Scientist: One aspartate stands out at this site, in a loop just past a helix, with several antibody side chains gathered around it. The target is a winged helix-turn-helix domain-containing protein from Muribaculum intestinale, and the binder is an antibody Fv.

The target sequence: MVPIFTKFFYPVLKFLESGTVQNLKSAVLYVSDYFNLSDEDCQEKIKSGRATKVYDRVQWTMTYLKAAGLIISPKRGRYVITSKGKEVLNSDVTELNQKDLCKVSPEFEDFFHGKN

The starting Fv: VH: QVQLVQSGAEVKKPGSSVKVSCKASGGSISSATIGWVRQAPGQGLEWVGSVYPLLDRTNYARKFQGRVTITADKSSNIAYMELTSLRFEDTAVYYCARVNRIYSKSRGRSLSLGYAVWGQGTTVTVSS VL: QSALTQPPSASGSPGQSVTISCTGTYNDIGSNNYVSWYQQHAGKVPKLMIFEVSIRASGVPDRFSGSKSGNTASLTVSGLQAEDEADYYCSSRDSITGARVFGGGTKLTVL

Co-folded model of the target and the binder:
């Protein structure tokens, strides 16, 4: 079964730990292995049918991590970890949630308010 | 350069509590992991737990769950470890330690040093 | 939680090499690269020697090296010197829980 959205925050950030520029396809492959997803899980679509659930959740995770200042996007579809993101990875934390993103970035709360 | 200075030695009775402080200077604890490691006389190193102050997130060794509370005061730059319901076997030197980061040019990323900076230790003696 | 397994003692003559093993589980050694090694002289605080399996901390001589294979990490001390006589601890971080664990320690004697 594809995990809930917030479960993607930590493994997506960890995927970027090398500090090299990465893309969404590579992140999807990494988290699919991280969660030990079946082929059926990886093919499951969102309600609209426009994307797989895994791809959609990775994409939104990049948006959330960027809003929290843990990653940046140097080009469309490209992502790289920040020093703040590396500090989170160097902690004993192995799971992140939305409250954690608020704690790392006051601007992340503004992100939620600004979406409407 | 970060330094960690701990509070002084304590003598405690069984059943009581102890709270050890760990003050950092030369660097902030806000985004650093502060761990606590103890060493009973003639024994090895034993991990007690840690705090990551930025996320207000703690992690405790299973052995200490329910008896230990680790906190940090970001404004004063002090971490604390409180151990309750003390027993004779809790007699040990208690260290705080900080995970450091360095940037590696050759690897193009920050590296997580293990516990790179250690406090001087606080001797806690539990006796009747 | 299980401690990492180290031999309780090791020895070598000056100039020789000694390897200290550190065996854990897939979750604490096999699956991640958080292995670190600490040197502790009698009456002193521990000193970080190796982190991330194989990277020497600042000021640590080249004769200290680290590696891992499967669930076993190794510290090799080559060209043994008298000052290398100390207790050595491995440590790692569980990839699931984030908890750290130490090995039981190895007393290295230089003969």
């Amino acid at each position: 079964m594809v995990p809930i959205f917030t479960k993607f925050f930590y493994p997506v950030l960890k995927f970027l730990e090398s500090g090299t520029v990465q893309n969404l396809k590579s992140a999807v492959l990494y988290v699919s292995d991280y969660f030990n997803l079946s082929d059926e899980d990886c093919q499951e679509k969102i309600k609209s049918g426009r994307a797989t659930k895994v791809y959609d959740r990775v994409q939104w995770t990049m948006t959330y991590l960027k809003a929290a200042g843990l990653i940046i996007s140097p080009k469309r579809g490209r992502y790289v970890i920040t020093s703040k993101g590396k500090e989170v990875l160097n902690s004993d934390v192995t799971e992140l949630n939305q409250k954690d993103l608020c704690k790392v970035s006051p601007e992340f709360e503004d992100f939620f308010h600004g979406k409407n | 350069q970060v330094q960690l200075v701990q509070s002084g030695a304590e003598v405690k009775k069984p059943g009581s509590s102890v709270k050890v402080s760990c003050k950092a200077s030369g660097g902030s604890i806000s985004s650093a992991t502060i761990g606590w490691v103890r060493q009973a006389p003639g024994q090895g190193l034993e991990w007690v737990g840690s705090v990551y102050p930025l996320l207000d997130r703690t992690n405790y060794a299973r052995k200490f769950q329910g008896r230990v509370t680790i906190t940090a005061d970001k404004s004063s730059n002090i971490a604390y470890m409180e151990l309750t319901s003390l027993r004779f076997e809790d007699t040990a030197v208690y260290y705080c330690a900080r995970v450091n980061r360095i940037y590696s040019k050759s690897r193009g990323r920050s590296l997580s040093l293990g516990y790179a900076v250690w406090g001087q230790g606080t001797t806690v003696t539990v006796s009747s | 939680q299980s401690a990492l397994t180290q031999p309780p003692s090791a020895s070598g003559s000056p100039g020789q090499s000694v390897t200290i093993s550190c065996t854990g589980t897939y979750n604490d050694i096999g699956s991640n690269n958080y292995v670190s090694w600490y040197q502790q002289h009698a009456g002193k605080v521990p000193k970080l020697m190796i982190f991330e399996v194989s990277i020497r901390a600042s000021g640590v001589p080249d004769r200290f090296s680290g590696s891992k294979s499967g669930n076993t990490a190794s510290l090799t001390v080559s060209g043994l010197q008298a000052e290398d006589e100390a207790d050595y601890y491995c440590s790692s971080r569980d990839s699931i829980t984030g908890a750290r664990v130490f090995g039981g320690g190895t007393k290295l004697t230089v003969l």

How do they meet?

Colleague: All structures and effects on binding here are computed predictions, not measurements. Numbering is sequential along each chain; I call antibody residues heavy or light, and all others belong to the target. Your aspartate, Asp92, forms salt bridges with light Arg93 and light Arg100 and a hydrogen bond with heavy Ser50. Heavy CDR-H2 lies across Val88, Val93 and Val104, with heavy Arg57 pairing with Asp100, while CDR-H3 reaches Asn90 and Glu17. Each mutant is compared with the template, the best design so far, beginning with this one.

Scientist: What does heavy Y52R do, in CDR-H2?

Colleague: It is computed to be unfavorable. The tyrosine rests against Val88 and Ser91 and hydrogen-bonds to the backbone of Glu87 and Val88. With arginine, the complex cannot be placed reliably. A flexible, charged chain is probably a poor substitute for a flat ring here.

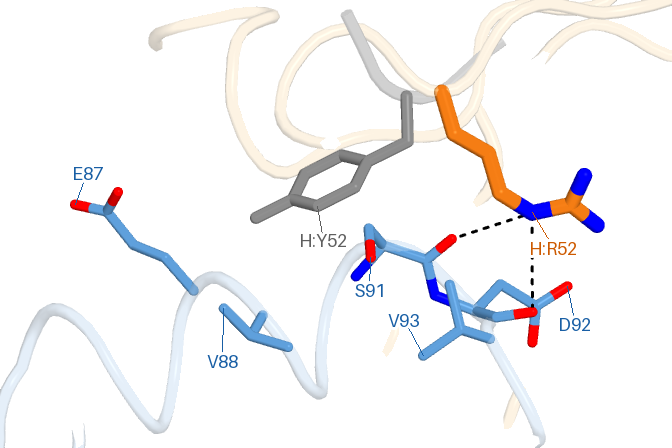
Heavy Y52R near Glu87, Val88 and Ser91, with the old side chain gray, the new one orange and target residues blue. In every panel, a dashed line is a polar contact in that particular model; the text follows the consensus of the predictions, so the two can differ.

Scientist: And heavy S31K together with heavy L55I?

Colleague: That pair is also computed to be unfavorable. In CDR-H1, the lysine keeps the serine's contact with Glu87 and adds a salt bridge. The isoleucine still meets Val93, Asp100 and Lys103 but loses Val104. Branching closer to the backbone may spoil that fit, though I cannot separate the mutations.

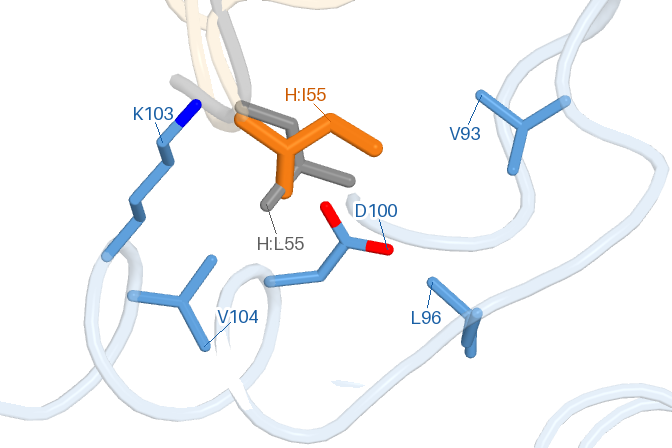
Heavy L55I beside Val93, Asp100, Lys103 and Val104.

Scientist: What about heavy S110V, in CDR-H3?

Colleague: The prediction is unfavorable. Serine only grazes Lys86, whereas valine sits against it, so closer contact brings no benefit. Perhaps this position prefers a side chain that can hydrogen-bond.

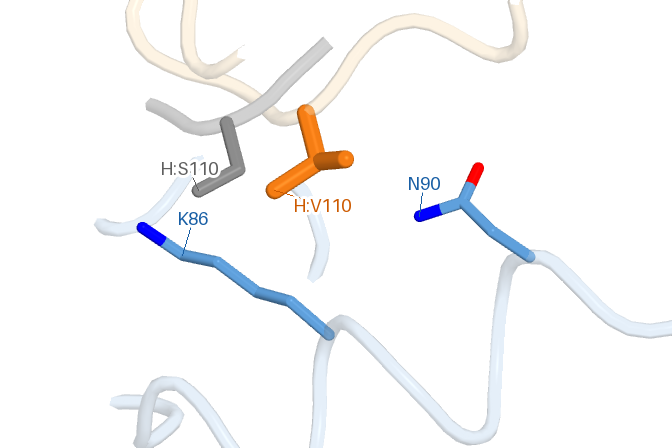
Heavy S110V near Lys86 and Asn90.

Scientist: Suppose we combine heavy S50V and heavy L55R.

Colleague: The result is computed to be strongly unfavorable, with no dependable binding geometry. Valine lacks the hydroxyl that heavy Ser50 offers Asp92. Arginine puts a charge where leucine covered Val93 and Val104, close to the positive Lys103. Either could be responsible.

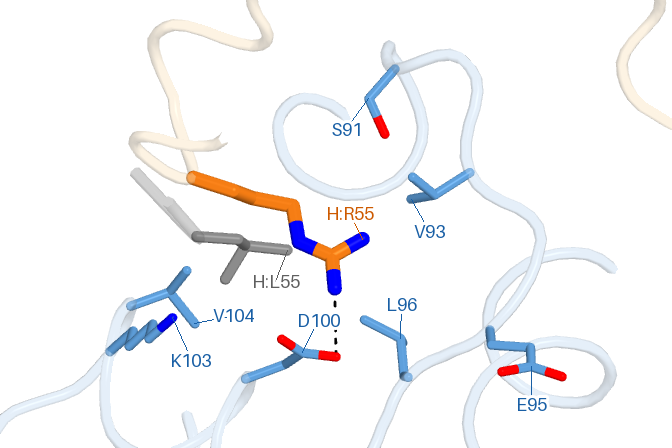
Heavy L55R among Val93, Asp100, Lys103 and Val104.

Scientist: How does light R93Y fare, in CDR-L3?

Colleague: It comes out as unfavorable in the calculation. Tyrosine still touches Asp92 and hydrogen-bonds to it, but the arginine's salt bridge and its bond to the Val93 backbone are gone. New heavy-chain contacts with Val88, Lys103 and Glu17 do not compensate, suggesting that positive charge matters beside Asp92.

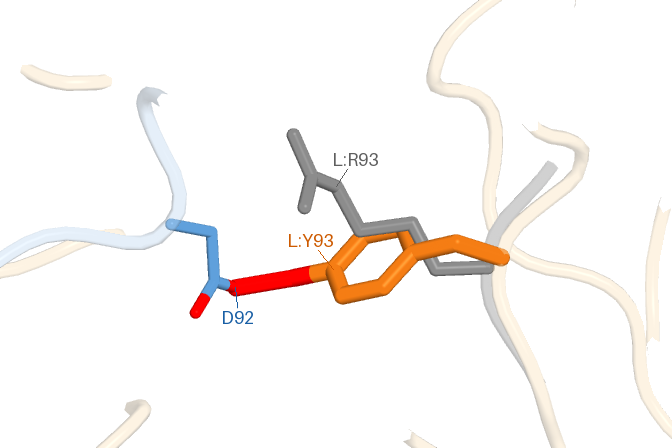
Light R93Y beside Asp92, with the old binder laid onto the new pose.

Scientist: What if heavy L55I is paired with light Y34F?

Colleague: This mutant is computed to be unfavorable, and its placement is uncertain. Light Tyr34, in CDR-L1, only brushes Tyr10 and Lys14, and the mutation removes its hydroxyl. Both mutants carrying heavy L55I lose ground, which casts suspicion on the isoleucine without isolating it.

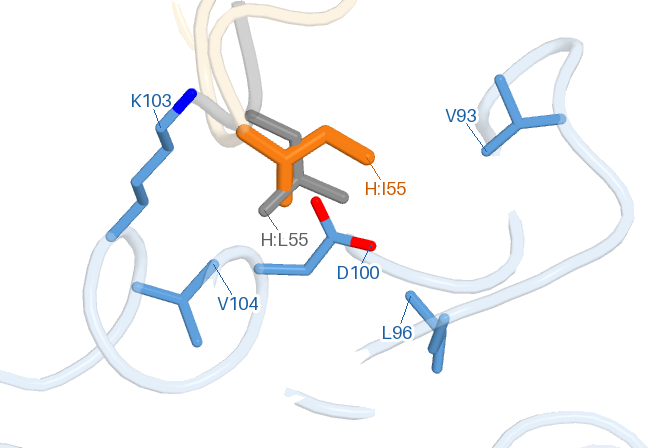
Heavy L55I near Val93, Leu96, Asp100 and Val104.

Scientist: And heavy S31R with heavy Y52L?

Colleague: Together they are computed to be very unfavorable. No trustworthy arrangement emerges, so the new contacts are unknown. A bulky arginine replaces the small serine by Glu87, and leucine removes both the ring and the hydroxyl near Val88 and Ser91. I cannot apportion the loss.

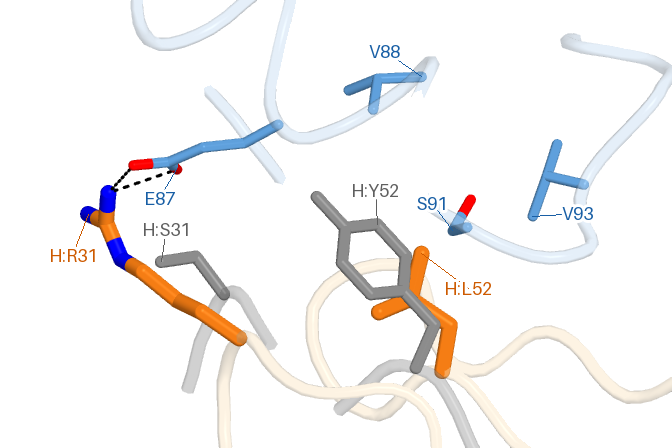
Heavy Y52L and S31R near Glu87, Val88 and Ser91.

Scientist: What happens with heavy Y52F?

Colleague: It is computed to be favorable and becomes the template. Phenylalanine gives up the hydrogen bonds to the Glu87 and Val88 backbone, along with the packing against Val88, while staying against Ser91. Given the arginine result, I infer that the ring is the useful part. Losing the hydroxyl may let it settle more comfortably, though the contacts alone do not explain the gain.

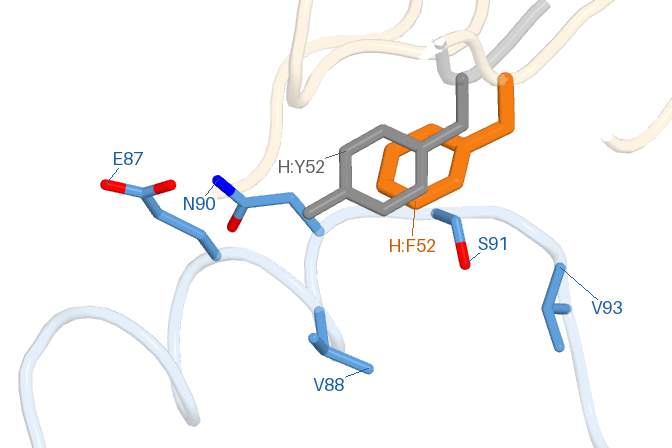
Heavy Y52F near Glu87, Val88, Asn90 and Ser91.

Scientist: What about heavy Y103R, in CDR-H3?

Colleague: That is computed to be roughly neutral, so the template keeps tyrosine. The ring lies against Glu17 and Ser18, while arginine finds no lasting partner. Heavy Ser31 gains a hydrogen bond to Glu87, which may offset the loss, or the ring may simply contribute little.

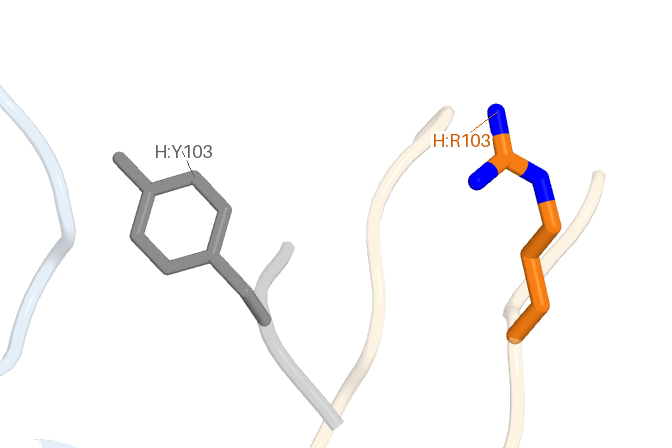
Heavy Y103R, with the old binder laid onto the new pose and no target residue close enough to draw.

Scientist: And heavy R101K, in the same loop?

Colleague: The computed effect is favorable, and the lysine is carried forward. Arginine hydrogen-bonds to the backbone of Leu89, Asn90 and Ser91, but sits near the like charge of Lys14. Lysine keeps the bonds to Leu89 and Ser91 and still rests against Asn90, without that close approach. Its compact charged tip plausibly serves the backbone carbonyls with less repulsion.

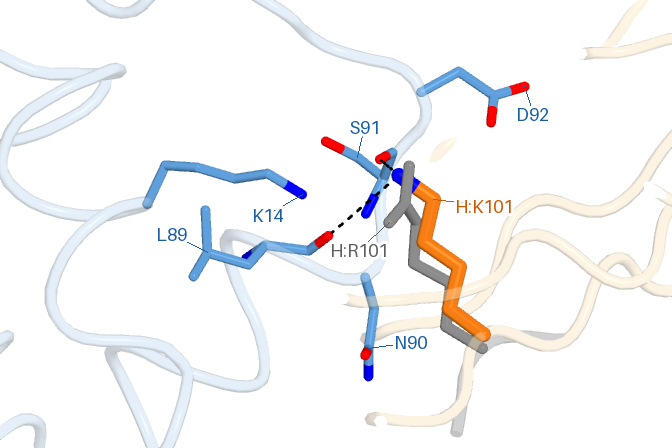
Heavy R101K among Lys14, Leu89, Asn90, Ser91 and Asp92.

Scientist: What does heavy L55F do?

Colleague: It is computed to be strongly unfavorable. In this template, leucine lies against Asp100, with a backbone hydrogen bond to Lys103. Phenylalanine keeps those and adds Val88, Val93, Leu96 and Val104. However, heavy Phe52 leaves Asn90 and Ser91, and heavy Lys101 loses its bond to Ser91. The larger ring seems to gain its contacts by displacing its neighbors.

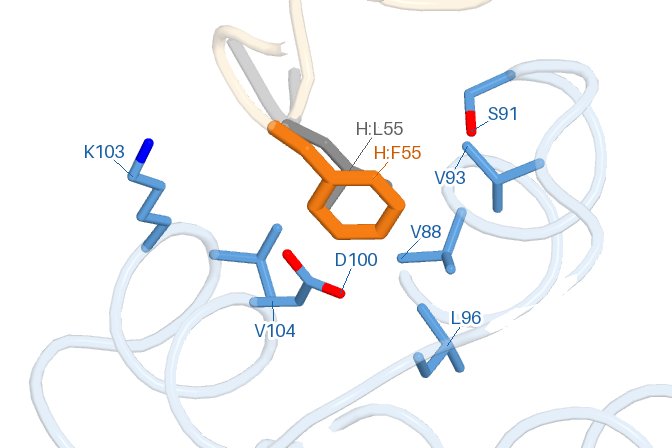
Heavy L55F among Val88, Val93, Leu96, Asp100 and Val104.

Scientist: How about heavy K101R with heavy S110V?

Colleague: Strongly unfavorable is the prediction for that pair. Arginine makes a salt bridge with Asp92 but lacks the lysine's bond to Leu89. Heavy Ser110 hydrogen-bonds to Glu17 in this template, whereas valine only skims Glu17 and Asn90. Heavy Ser31 also loses a backbone bond to Asn90. Each residue fared worse in an earlier single comparison, so both may contribute.

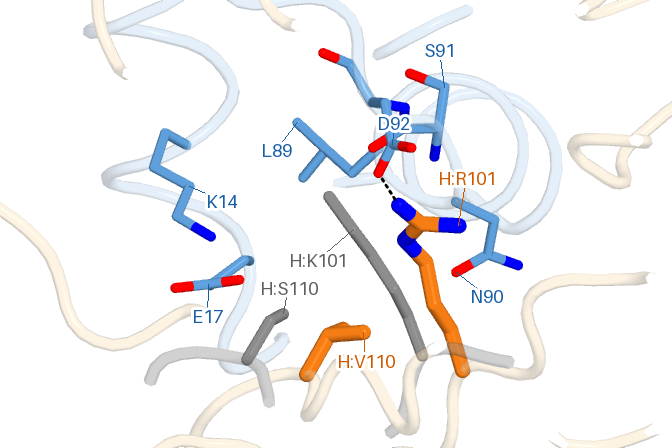
Heavy K101R and S110V near Glu17, Leu89, Asn90 and Asp92.

Scientist: And heavy S31F plus heavy F52W?

Colleague: They are computed to be highly unfavorable, leaving the binder without a well-defined position. Heavy Ser31 sits by Glu87 and Asn90, and heavy Phe52 by Asn90 and Ser91. Enlarging both may crowd this stretch, although either alone might be enough.

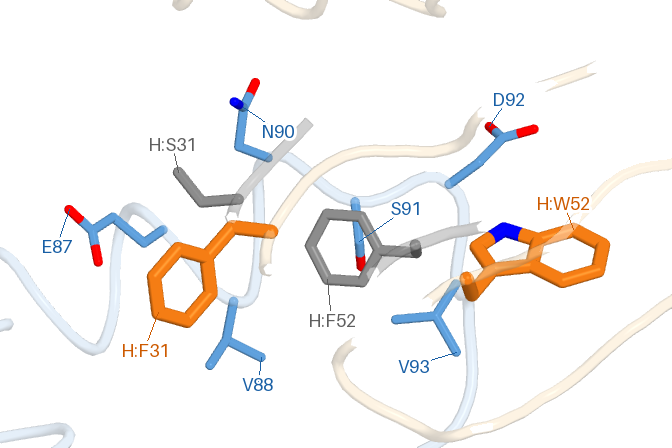
Heavy F52W and S31F around Glu87, Asn90 and Ser91.

Scientist: What comes of heavy V99G with heavy S110Q?

Colleague: This combination is computed to be favorable, and both mutations enter the template. Glutamine trades the serine's bonds to Glu17 for hydrogen bonds to Lys14 and the Leu89 backbone, and nestles against Leu89. Its amide can both donate and accept, which suits those partners. Neither valine nor glycine at heavy 99 holds a steady target contact, but glycine could change how CDR-H3 bends, so the credit stays unassigned. The gain comes despite light Arg100 losing its salt bridge with Asp92.

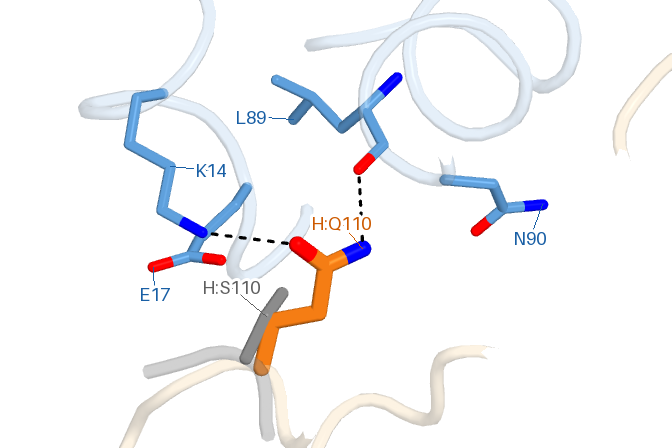
Heavy S110Q near Lys14, Glu17, Leu89 and Asn90.

Scientist: What about its neighbor, with heavy R109I?

Colleague: That mutation is computed to be unfavorable. Arginine has only a glancing contact with Glu17, and isoleucine an equally faint one with Lys86, yet the binder shifts. Heavy Ser31 and heavy Phe52 lose Asn90, and heavy Leu54 loses Glu87, while other contacts form. The arginine may help orient the loop, but its own contacts do not explain the result.

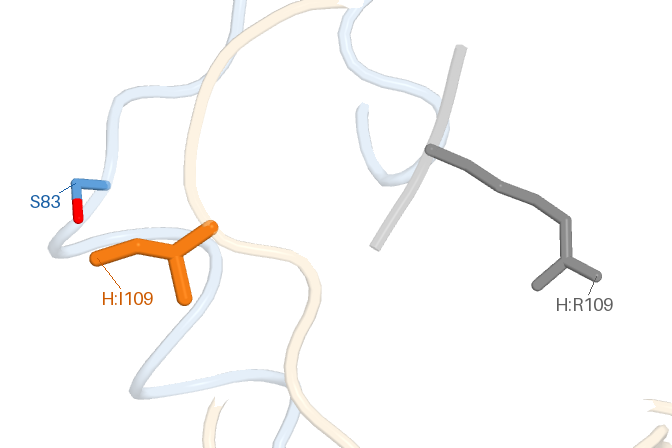
Heavy R109I near Ser83, with the old binder laid onto the new pose.

Scientist: And heavy Q110H?

Colleague: Histidine is computed to be strongly unfavorable. It touches Leu89 and hydrogen-bonds to Glu17, but loses the glutamine's bonds to Lys14 and the Leu89 backbone. Heavy Ser31 and heavy Phe52 let go of Asn90, and heavy Lys101 loses the salt bridge it makes with Asp92 in this template. Polarity alone appears insufficient; reach and geometry probably matter too.

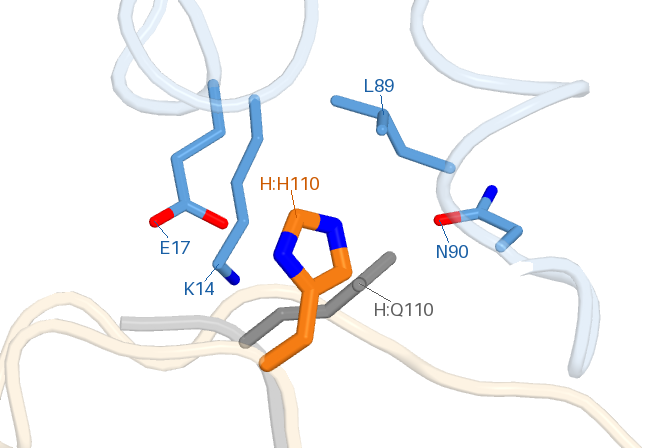
Heavy Q110H beside Lys14, Glu17 and Leu89.

Scientist: What does heavy T33A do, in CDR-H1?

Colleague: Its computed effect is sharply unfavorable. Threonine lightly touches Asn90 and Asp92, and alanine only Asp92. The bigger changes are elsewhere: heavy Lys101 loses its salt bridge with Asp92, and heavy Gln110 its bond to Lys14. Threonine may brace the neighboring CDR-H3.

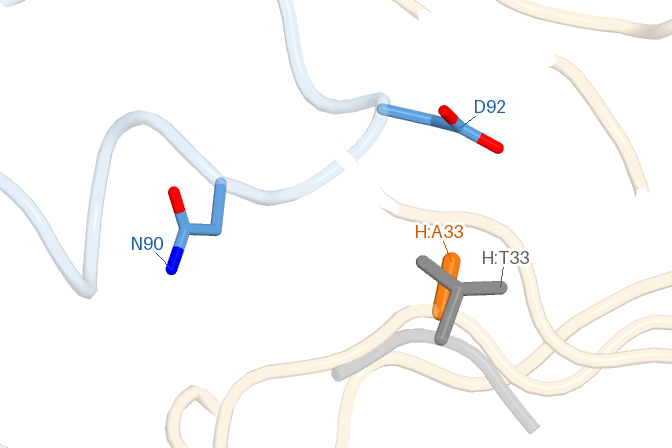
Heavy T33A near Asn90 and Asp92.

Scientist: Which design is best overall?

Colleague: The template carrying heavy Y52F, V99G, R101K and S110Q, with the light chain unchanged. Its predicted binding is far better than the starting design's, and its interface is modelled with confidence.

Its sequence: VH: QVQLVQSGAEVKKPGSSVKVSCKASGGSISSATIGWVRQAPGQGLEWVGSVFPLLDRTNYARKFQGRVTITADKSSNIAYMELTSLRFEDTAVYYCARGNKIYSKSRGRQLSLGYAVWGQGTTVTVSS VL: QSALTQPPSASGSPGQSVTISCTGTYNDIGSNNYVSWYQQHAGKVPKLMIFEVSIRASGVPDRFSGSKSGNTASLTVSGLQAEDEADYYCSSRDSITGARVFGGGTKLTVL

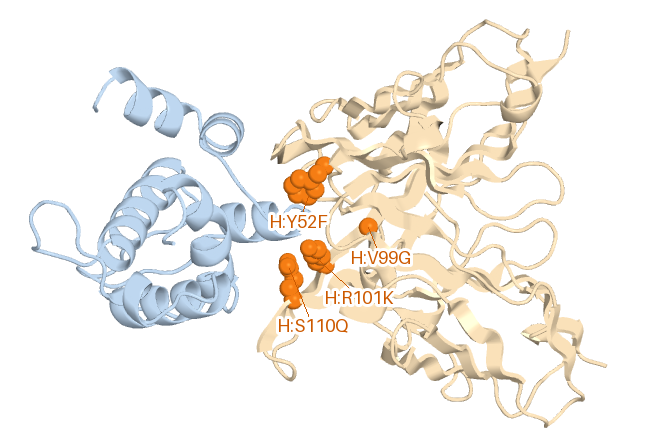
The final complex, with the target pale blue, the binder pale orange and side chains that differ from the start as orange spheres.

Scientist: So what does this target want from a binder?

Colleague: The predictions favor positive charge around Asp92, supplied by light Arg93 and heavy Lys101, with the lysine also bonding to the Ser91 backbone. They favor phenylalanine at heavy 52 against Asn90 and Ser91, and glutamine at heavy 110 linking Lys14 and Leu89, in the company of heavy Gly99. Along CDR-H2, the best design keeps heavy Leu54 against Val88 and Val104, heavy Leu55 against Asp100, and salt bridges from heavy Asp56 to Lys103 and heavy Arg57 to Asp100.

They also favor retaining heavy Thr33 and heavy Arg109, despite their faint contacts, and probably a small residue at heavy 31, although that position only changes in pairs. They disfavor arginine at heavy 52, phenylalanine at heavy 55, and valine or histidine at heavy 110. Above all, avoid adding contacts at the cost of the fit along Leu89 to Asp92.